Q: The target is bacterial 8-oxo-dGTP diphosphatase, with this sequence: MKHTGTSIIFHNSKQQVLLMLRDNIPTIPYPGMWDLPGGHVEPGETPAECIAREMMEEIEINVEGCTLFRSYDFSDRTEYVFLKQAELNIEEIVLHEGEMLRWFSRSDVENTELAYGFNLVVSDFFAALNP

The starting nanobody, numbered sequentially along its chain, is: EVQLVESGGGLVQPGGSLTLSCAASGFTFSNNGMAWYRQAPGKKRELVAYIFSKGMTFYMKSVKGRFTISRDNAKNSVYLQMNSLRAEDTAVYYCAAHSSDGQKKYWGQGTLVTVSS

Modelled complex:
Amino acid sequence: MKHTGTSIIFHNSKQQVLLMLRDNIPTIPYPGMWDLPGGHVEPGETPAECIAREMMEEIEINVEGCTLFRSYDFSDRTEYVFLKQAELNIEEIVLHEGEMLRWFSRSDVENTELAYGFNLVVSDFFAALNP
Amino acid sequence: EVQLVESGGGLVQPGGSLTLSCAASGFTFSNNGMAWYRQAPGKKRELVAYIFSKGMTFYMKSVKGRFTISRDNAKNSVYLQMNSLRAEDTAVYYCAAHSSDGQKKYWGQGTLVTVSS
Repeated sequence: MKHTGTSIIFHNSKQQVLLMLRDNIPTIPYPGMWDLPGGHVEPGETPAECIAREMMEEIEINVEGCTLFRSYDFSDRTEYVFLKQAELNIEEIVLHEGEMLRWFSRSDVENTELAYGFNLVVSDFFAALNP
Repeated sequence: EVQLVESGGGLVQPGGSLTLSCAASGFTFSNNGMAWYRQAPGKKRELVAYIFSKGMTFYMKSVKGRFTISRDNAKNSVYLQMNSLRAEDTAVYYCAAHSSDGQKKYWGQGTLVTVSS
């Protein structure tokens, strides 16, 4: 049975996206890799409710009203990917999960292997931004 | 000008209950998420409870099941019902509004809650 996941692409006026460095612990998937912020949908929760809850839990940012970009049907999950344009100052973010946050340009992402197959997702976003 | 004014703090015995209120003005209240934070002496301010503009709620683990956040959009107010209070709940409690663009938080001045026998 596949699970349902959500993730969010925060993007800024410099055409950068926000990634989260996963904890480097051998007991979790993709340790020490860069990831999109997000999480699993819980019973009784819509994907939009899930991403709002996860962003409040992980970084204390309200993303209500963010836009659904696309859903992806991976072998292990259906992933709902949301967008939010924001000019977040990483130094001011309270980080409760993961090791750190960083803004990545398109070329930065092209040179980085992301967790969970997210290279495809972020590549699609940049292609949609600059067709 | 955004203003958030907390009230309802005071001295209460362990196991007791207290209701905090926050009156908001200077912004479109119904479009913003609202929060309670607290700061104990010598500690960083921490999120206690959050209520989204559409009513979904989130609680920190240490207060889940004991605290309830609610909002009244007609009165531009947010509330925190605190039950089964413990000494470690002693703190200054702050009302906060989270802007819908995700860029800014607005803060009240705080109300002191002391849990002591």

A: Every structure and outcome here is a prediction, and none rests on a binding measurement.

Q: What does S100A do to the binder?

A: Predicted affinity stays about level, so the starting sequence remains the working design. Ser100 in CDR3 makes a backbone hydrogen bond to target Lys84, which alanine only grazes. Binder Tyr37 also loses its hydrogen bond to target Glu60, so neither bond seems essential.

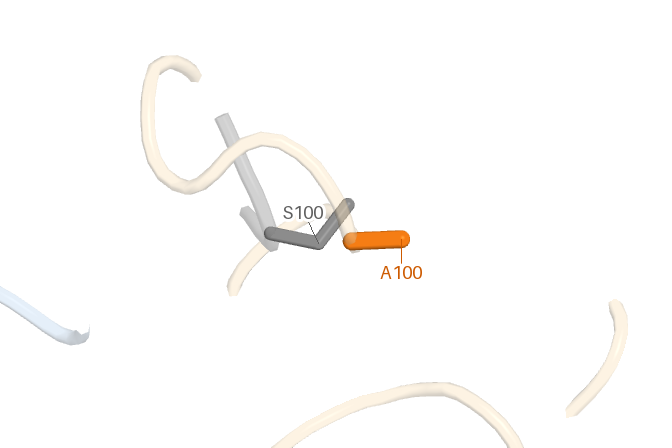
S100A is shown with no target residue close enough to draw; in close-ups, old side chains are gray, new ones orange and target residues blue. The close-ups each come from a single predicted structure, whose polar contacts are dashed; the text follows the consensus of the predictions, so the two can differ.

Q: How about Y50Q+F52K?

A: Predicted affinity falls sharply. In CDR2, Tyr50 rests against target Met56 and hydrogen-bonds to Asn62, while Phe52 covers target Ala52, Met56, Asn62 and Glu64. The variant has no reliable pose. Losing aromatic packing is a plausible cause, but this round cannot separate the substitutions.

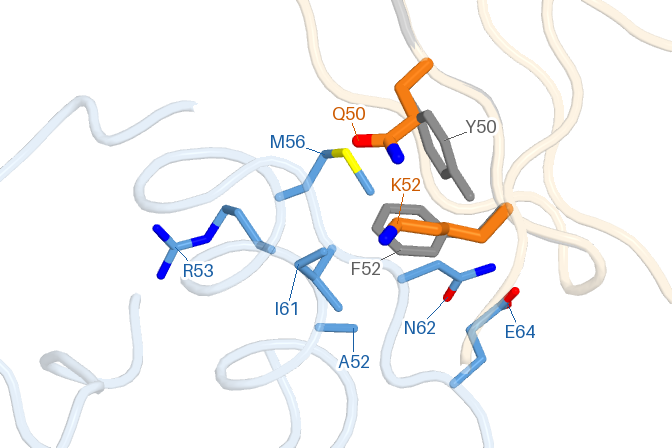
Y50Q+F52K is laid onto the earlier pose near target Ala52, Met56, Asn62 and Glu64.

Q: What happens with M56A?

A: It lowers predicted affinity. The binder's own Met56, in CDR2, lies against Glu49 and Arg53 on a target helix. Alanine is probably too short to reach them, though the variant cannot be placed with confidence.

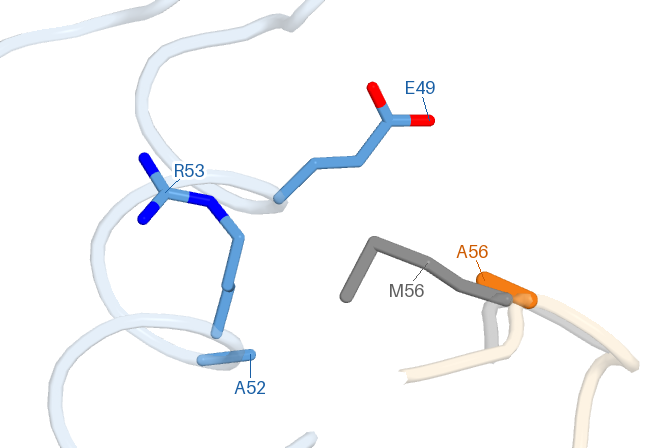
Binder M56A is shown with target Glu49, Ala52 and Arg53.

Q: And Y50K?

A: The result is a large fall in predicted affinity. Lysine replaces the ring that meets target Met56 and Asn62 with a flexible, positively charged chain. That may suit this uncharged patch poorly, but no dependable pose shows it.

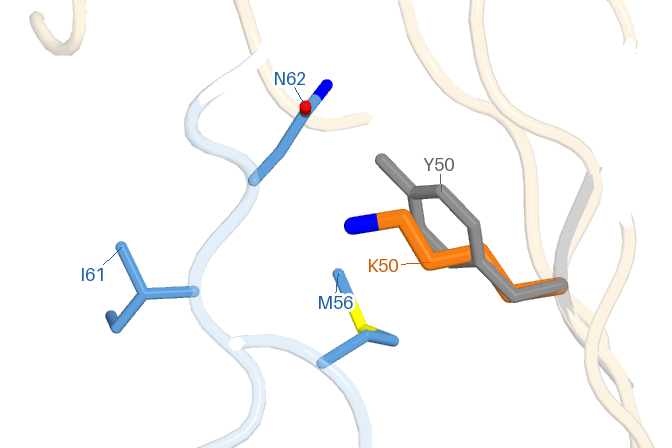
Y50K is overlaid on the earlier pose beside target Met56, Ile61 and Asn62.

Q: What comes of G33D?

A: Predicted affinity drops steeply. Gly33 in CDR1 only brushes target Asn62, and the aspartate variant's placement is uncertain. A carboxylate here might crowd that residue or repel nearby target Glu64.

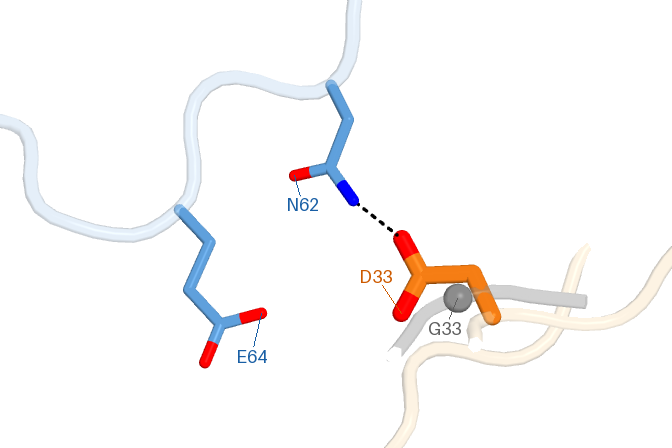
G33D appears with target Asn62 and Glu64.

Q: What about F52K+Q103Y?

A: This pair sends predicted affinity far down. It removes the Phe52 ring from the patch around target Met56 and replaces CDR3 Gln103, which skims target Ala86 and Glu87. No trustworthy pose emerges. Both rounds containing F52K fare badly, which casts suspicion on it without isolating it.

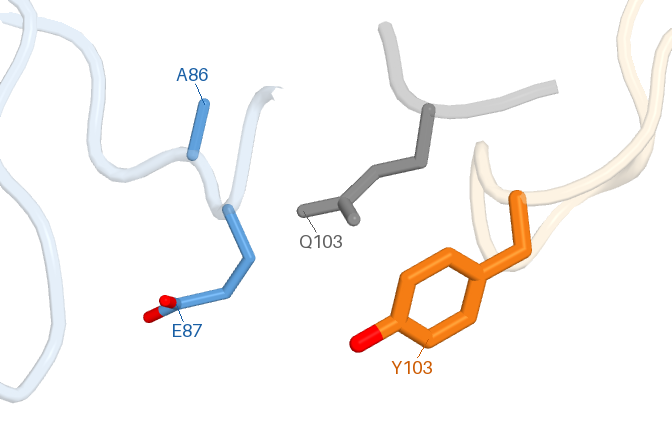
Q103Y is laid onto the earlier pose near target Ala86 and Glu87.

Q: How does Y50D fare?

A: Predicted affinity is essentially unchanged, and the working design keeps tyrosine. Aspartate gives up the ring's packing but retains a hydrogen bond to target Asn62. The pose shifts: binder Phe58, His98 and Asp101 gain contact with target Arg53, Asn62 and Ala86, respectively, while framework contacts with target Glu60 disappear and binder Met56 leaves target Arg53. The retained bond and new packing may offset the losses.

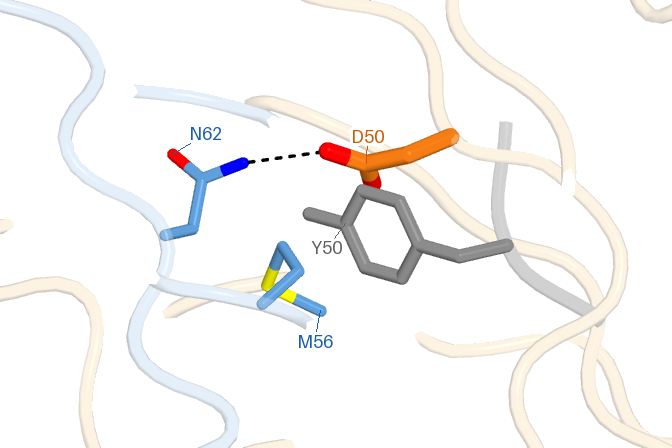
Y50D is shown beside target Met56 and Asn62.

Q: What is the effect of H98V?

A: Predicted affinity falls. His98 in CDR3 leans on target Met56, and the shorter, branched valine may not reproduce that fit. Its pose is too uncertain to tell.

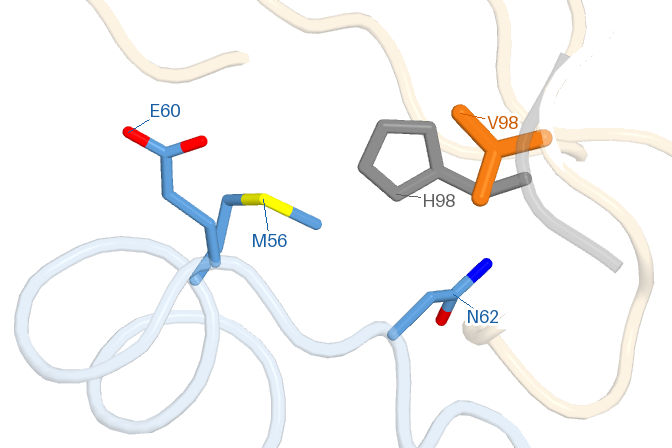
H98V appears with target Met56, Glu60 and Asn62.

Q: And G102T?

A: Predicted affinity rises greatly, and this becomes the working design. Gly102 in CDR3 hardly meets target Ile61 and Asn62, and threonine makes no lasting contact itself. Around it, however, binder His98 gains a backbone hydrogen bond to target Asn62, Ser100 packs against that same residue, and Gln103 reaches target Ile61. Binder Leu47, Phe52 and Met56 lose some packing. Threonine is less flexible than glycine and may hold the loop in a better-fitting shape.

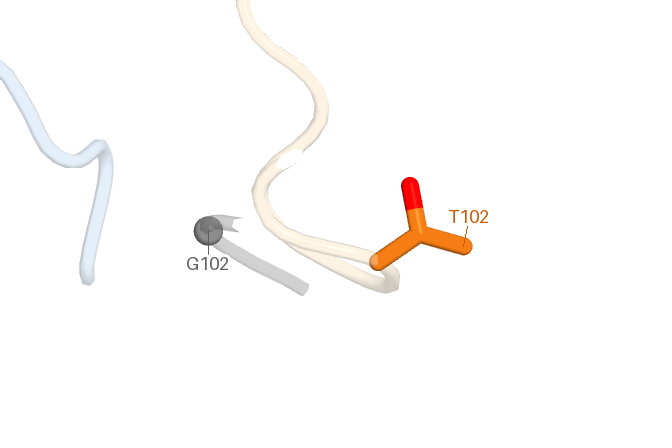
G102T is shown with the old binder laid onto the new pose and no target residue near enough to draw.

Q: What does Q103N do?

A: Relative to the new working design, predicted affinity falls. Gln103 touches target Ile61 and Leu88 and hydrogen-bonds to the backbone of target Asn62. Asparagine keeps only the Leu88 contact, suggesting that the amide needs glutamine's extra reach.

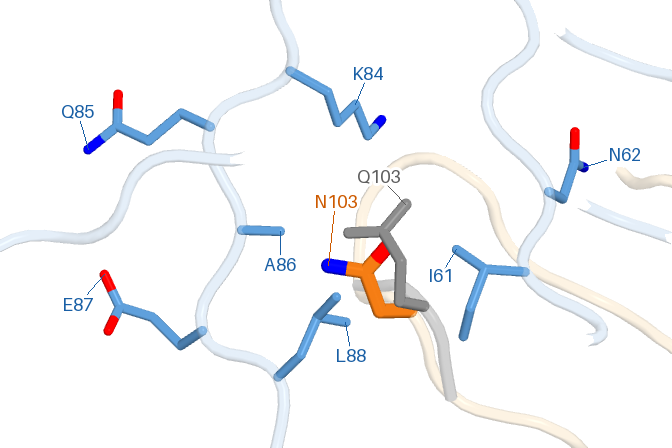
Q103N is shown among target residues including Ile61, Asn62 and Leu88.

Q: How about K105W?

A: A steep fall in predicted affinity follows. Lys105 in CDR3 forms a salt bridge with target Glu60, which bulky, neutral tryptophan cannot make. That loss is a likely cause, although the variant lacks a convincing pose.

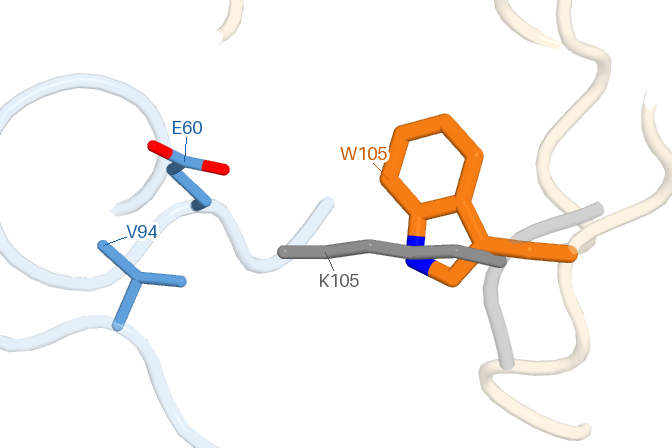
K105W appears with target Glu60 and Val94.

Q: What happens with G33Q+Y50S?

A: Predicted affinity goes down. Gln33 packs against target Met56 and Asn62, where glycine offers little, but Ser50 loses tyrosine's packing and hydrogen bond to those residues. Binder His98 also trades target Met56 for Ile61 and Asn62. The loss at position 50 may outweigh any gain, but neither substitution is assessed alone.

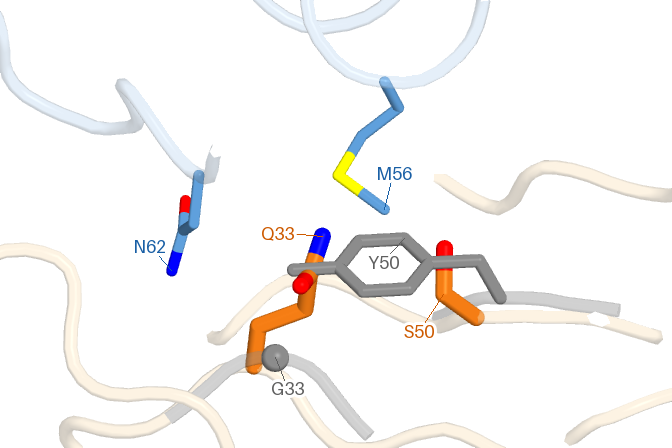
G33Q+Y50S is shown with target Met56 and Asn62.

Q: And N31D+M56F?

A: There is a large rise in predicted affinity, and both substitutions enter the working design. Position 31 in CDR1 has no stable target contact before or after. Phe56 keeps methionine's contact with target Glu49 and extends to Glu45. Binder Phe58 gains packing with target Arg53, while Gln103 loses its hydrogen bond to target Asn62. The ring's broader surface may help, but a contribution from Asp31 cannot be excluded.

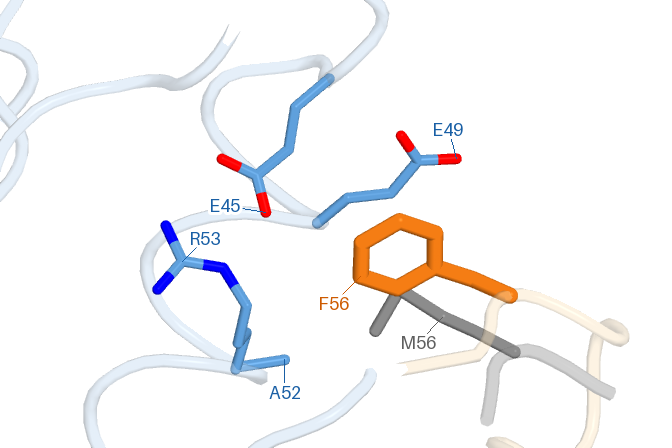
Binder M56F is shown with target Glu45, Glu49, Ala52 and Arg53.

Q: What does H98V do in this background?

A: Here predicted affinity falls heavily. Valine preserves the backbone hydrogen bond to target Asn62 but loses histidine's contact with target Met56, which binder Phe52 also leaves. New packing by binder Leu47 and Tyr50 apparently fails to compensate. Both H98V rounds suggest that the side chain itself matters.

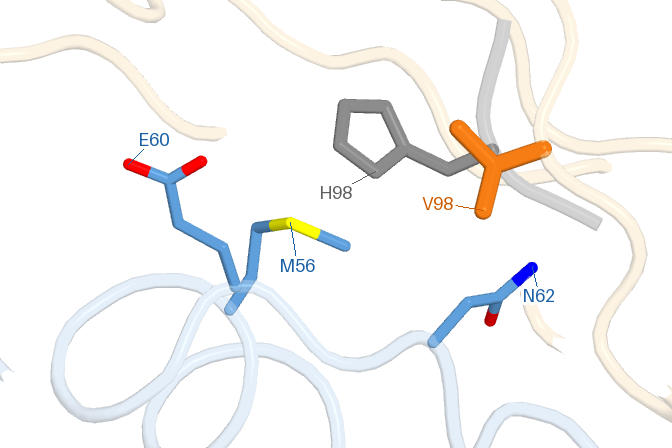
H98V is shown in this background with target Met56, Glu60 and Asn62.

Q: How does G33S fare?

A: Predicted affinity rises, so Ser33 joins the working design. Where glycine just skims target Asn62, serine hydrogen-bonds to both Asn62 and Glu64. Binder His98 and Gln103 also pack against Asn62, and Gln103 regains its bond to that residue's backbone, though binder Tyr37 leaves target Glu60. A small, neutral hydroxyl seems to suit this spot better than aspartate's charge.

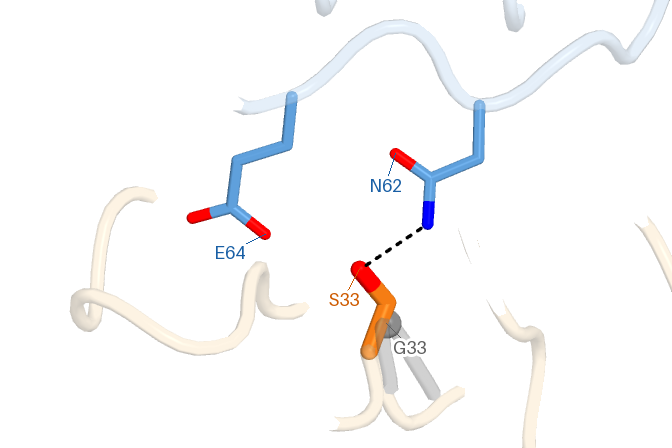
G33S appears beside target Asn62 and Glu64.

Q: What about F56H?

A: Predicted affinity holds roughly steady, and Phe56 stays. Histidine lies against target Glu45 and Glu49 as phenylalanine does, adding a hydrogen bond to Glu45. Either ring appears adequate, perhaps because the added bond only repays the cost of displacing water.

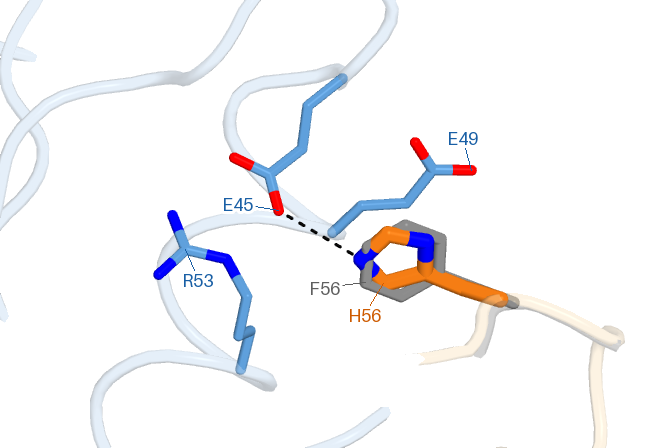
F56H is shown with target Glu45, Glu49 and Arg53.

Q: Which design ranks highest overall?

A: The one carrying N31D+G33S+M56F+G102T, with a confidently modelled interface and predicted affinity far above that of the start: EVQLVESGGGLVQPGGSLTLSCAASGFTFSDNSMAWYRQAPGKKRELVAYIFSKGFTFYMKSVKGRFTISRDNAKNSVYLQMNSLRAEDTAVYYCAAHSSDTQKKYWGQGTLVTVSS

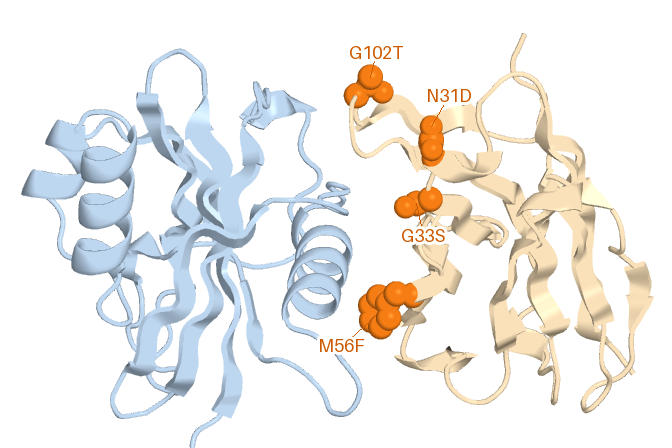
The whole final complex shows the target in pale blue, the binder in pale orange and side chains that differ from the start as orange spheres.

Q: What does this target want from a binder?

A: The predictions favor rings along the target helix and polar partners for the loop that follows it. Binder Tyr50, Phe52, Phe58 and His98 surround target Met56, although position 50 also tolerates an aspartate that keeps the bond to target Asn62. At binder position 56, either phenylalanine or histidine suits the surface of target Glu45 and Glu49.

Along the loop, target Asn62 pairs with binder Ser33, Tyr50, the His98 backbone and the long amide of Gln103. Target Glu64 takes hydrogen bonds from binder Ser33, Ser53 and the Lys54 backbone, while target Glu60 favors the positive charge of binder Lys105. Threonine is preferred to glycine at binder position 102, probably for shaping CDR3.

In the binder, the predictions argue against aspartate at 33, lysine at 50 and possibly 52, alanine at 56, valine at 98, asparagine at 103 and tryptophan at 105.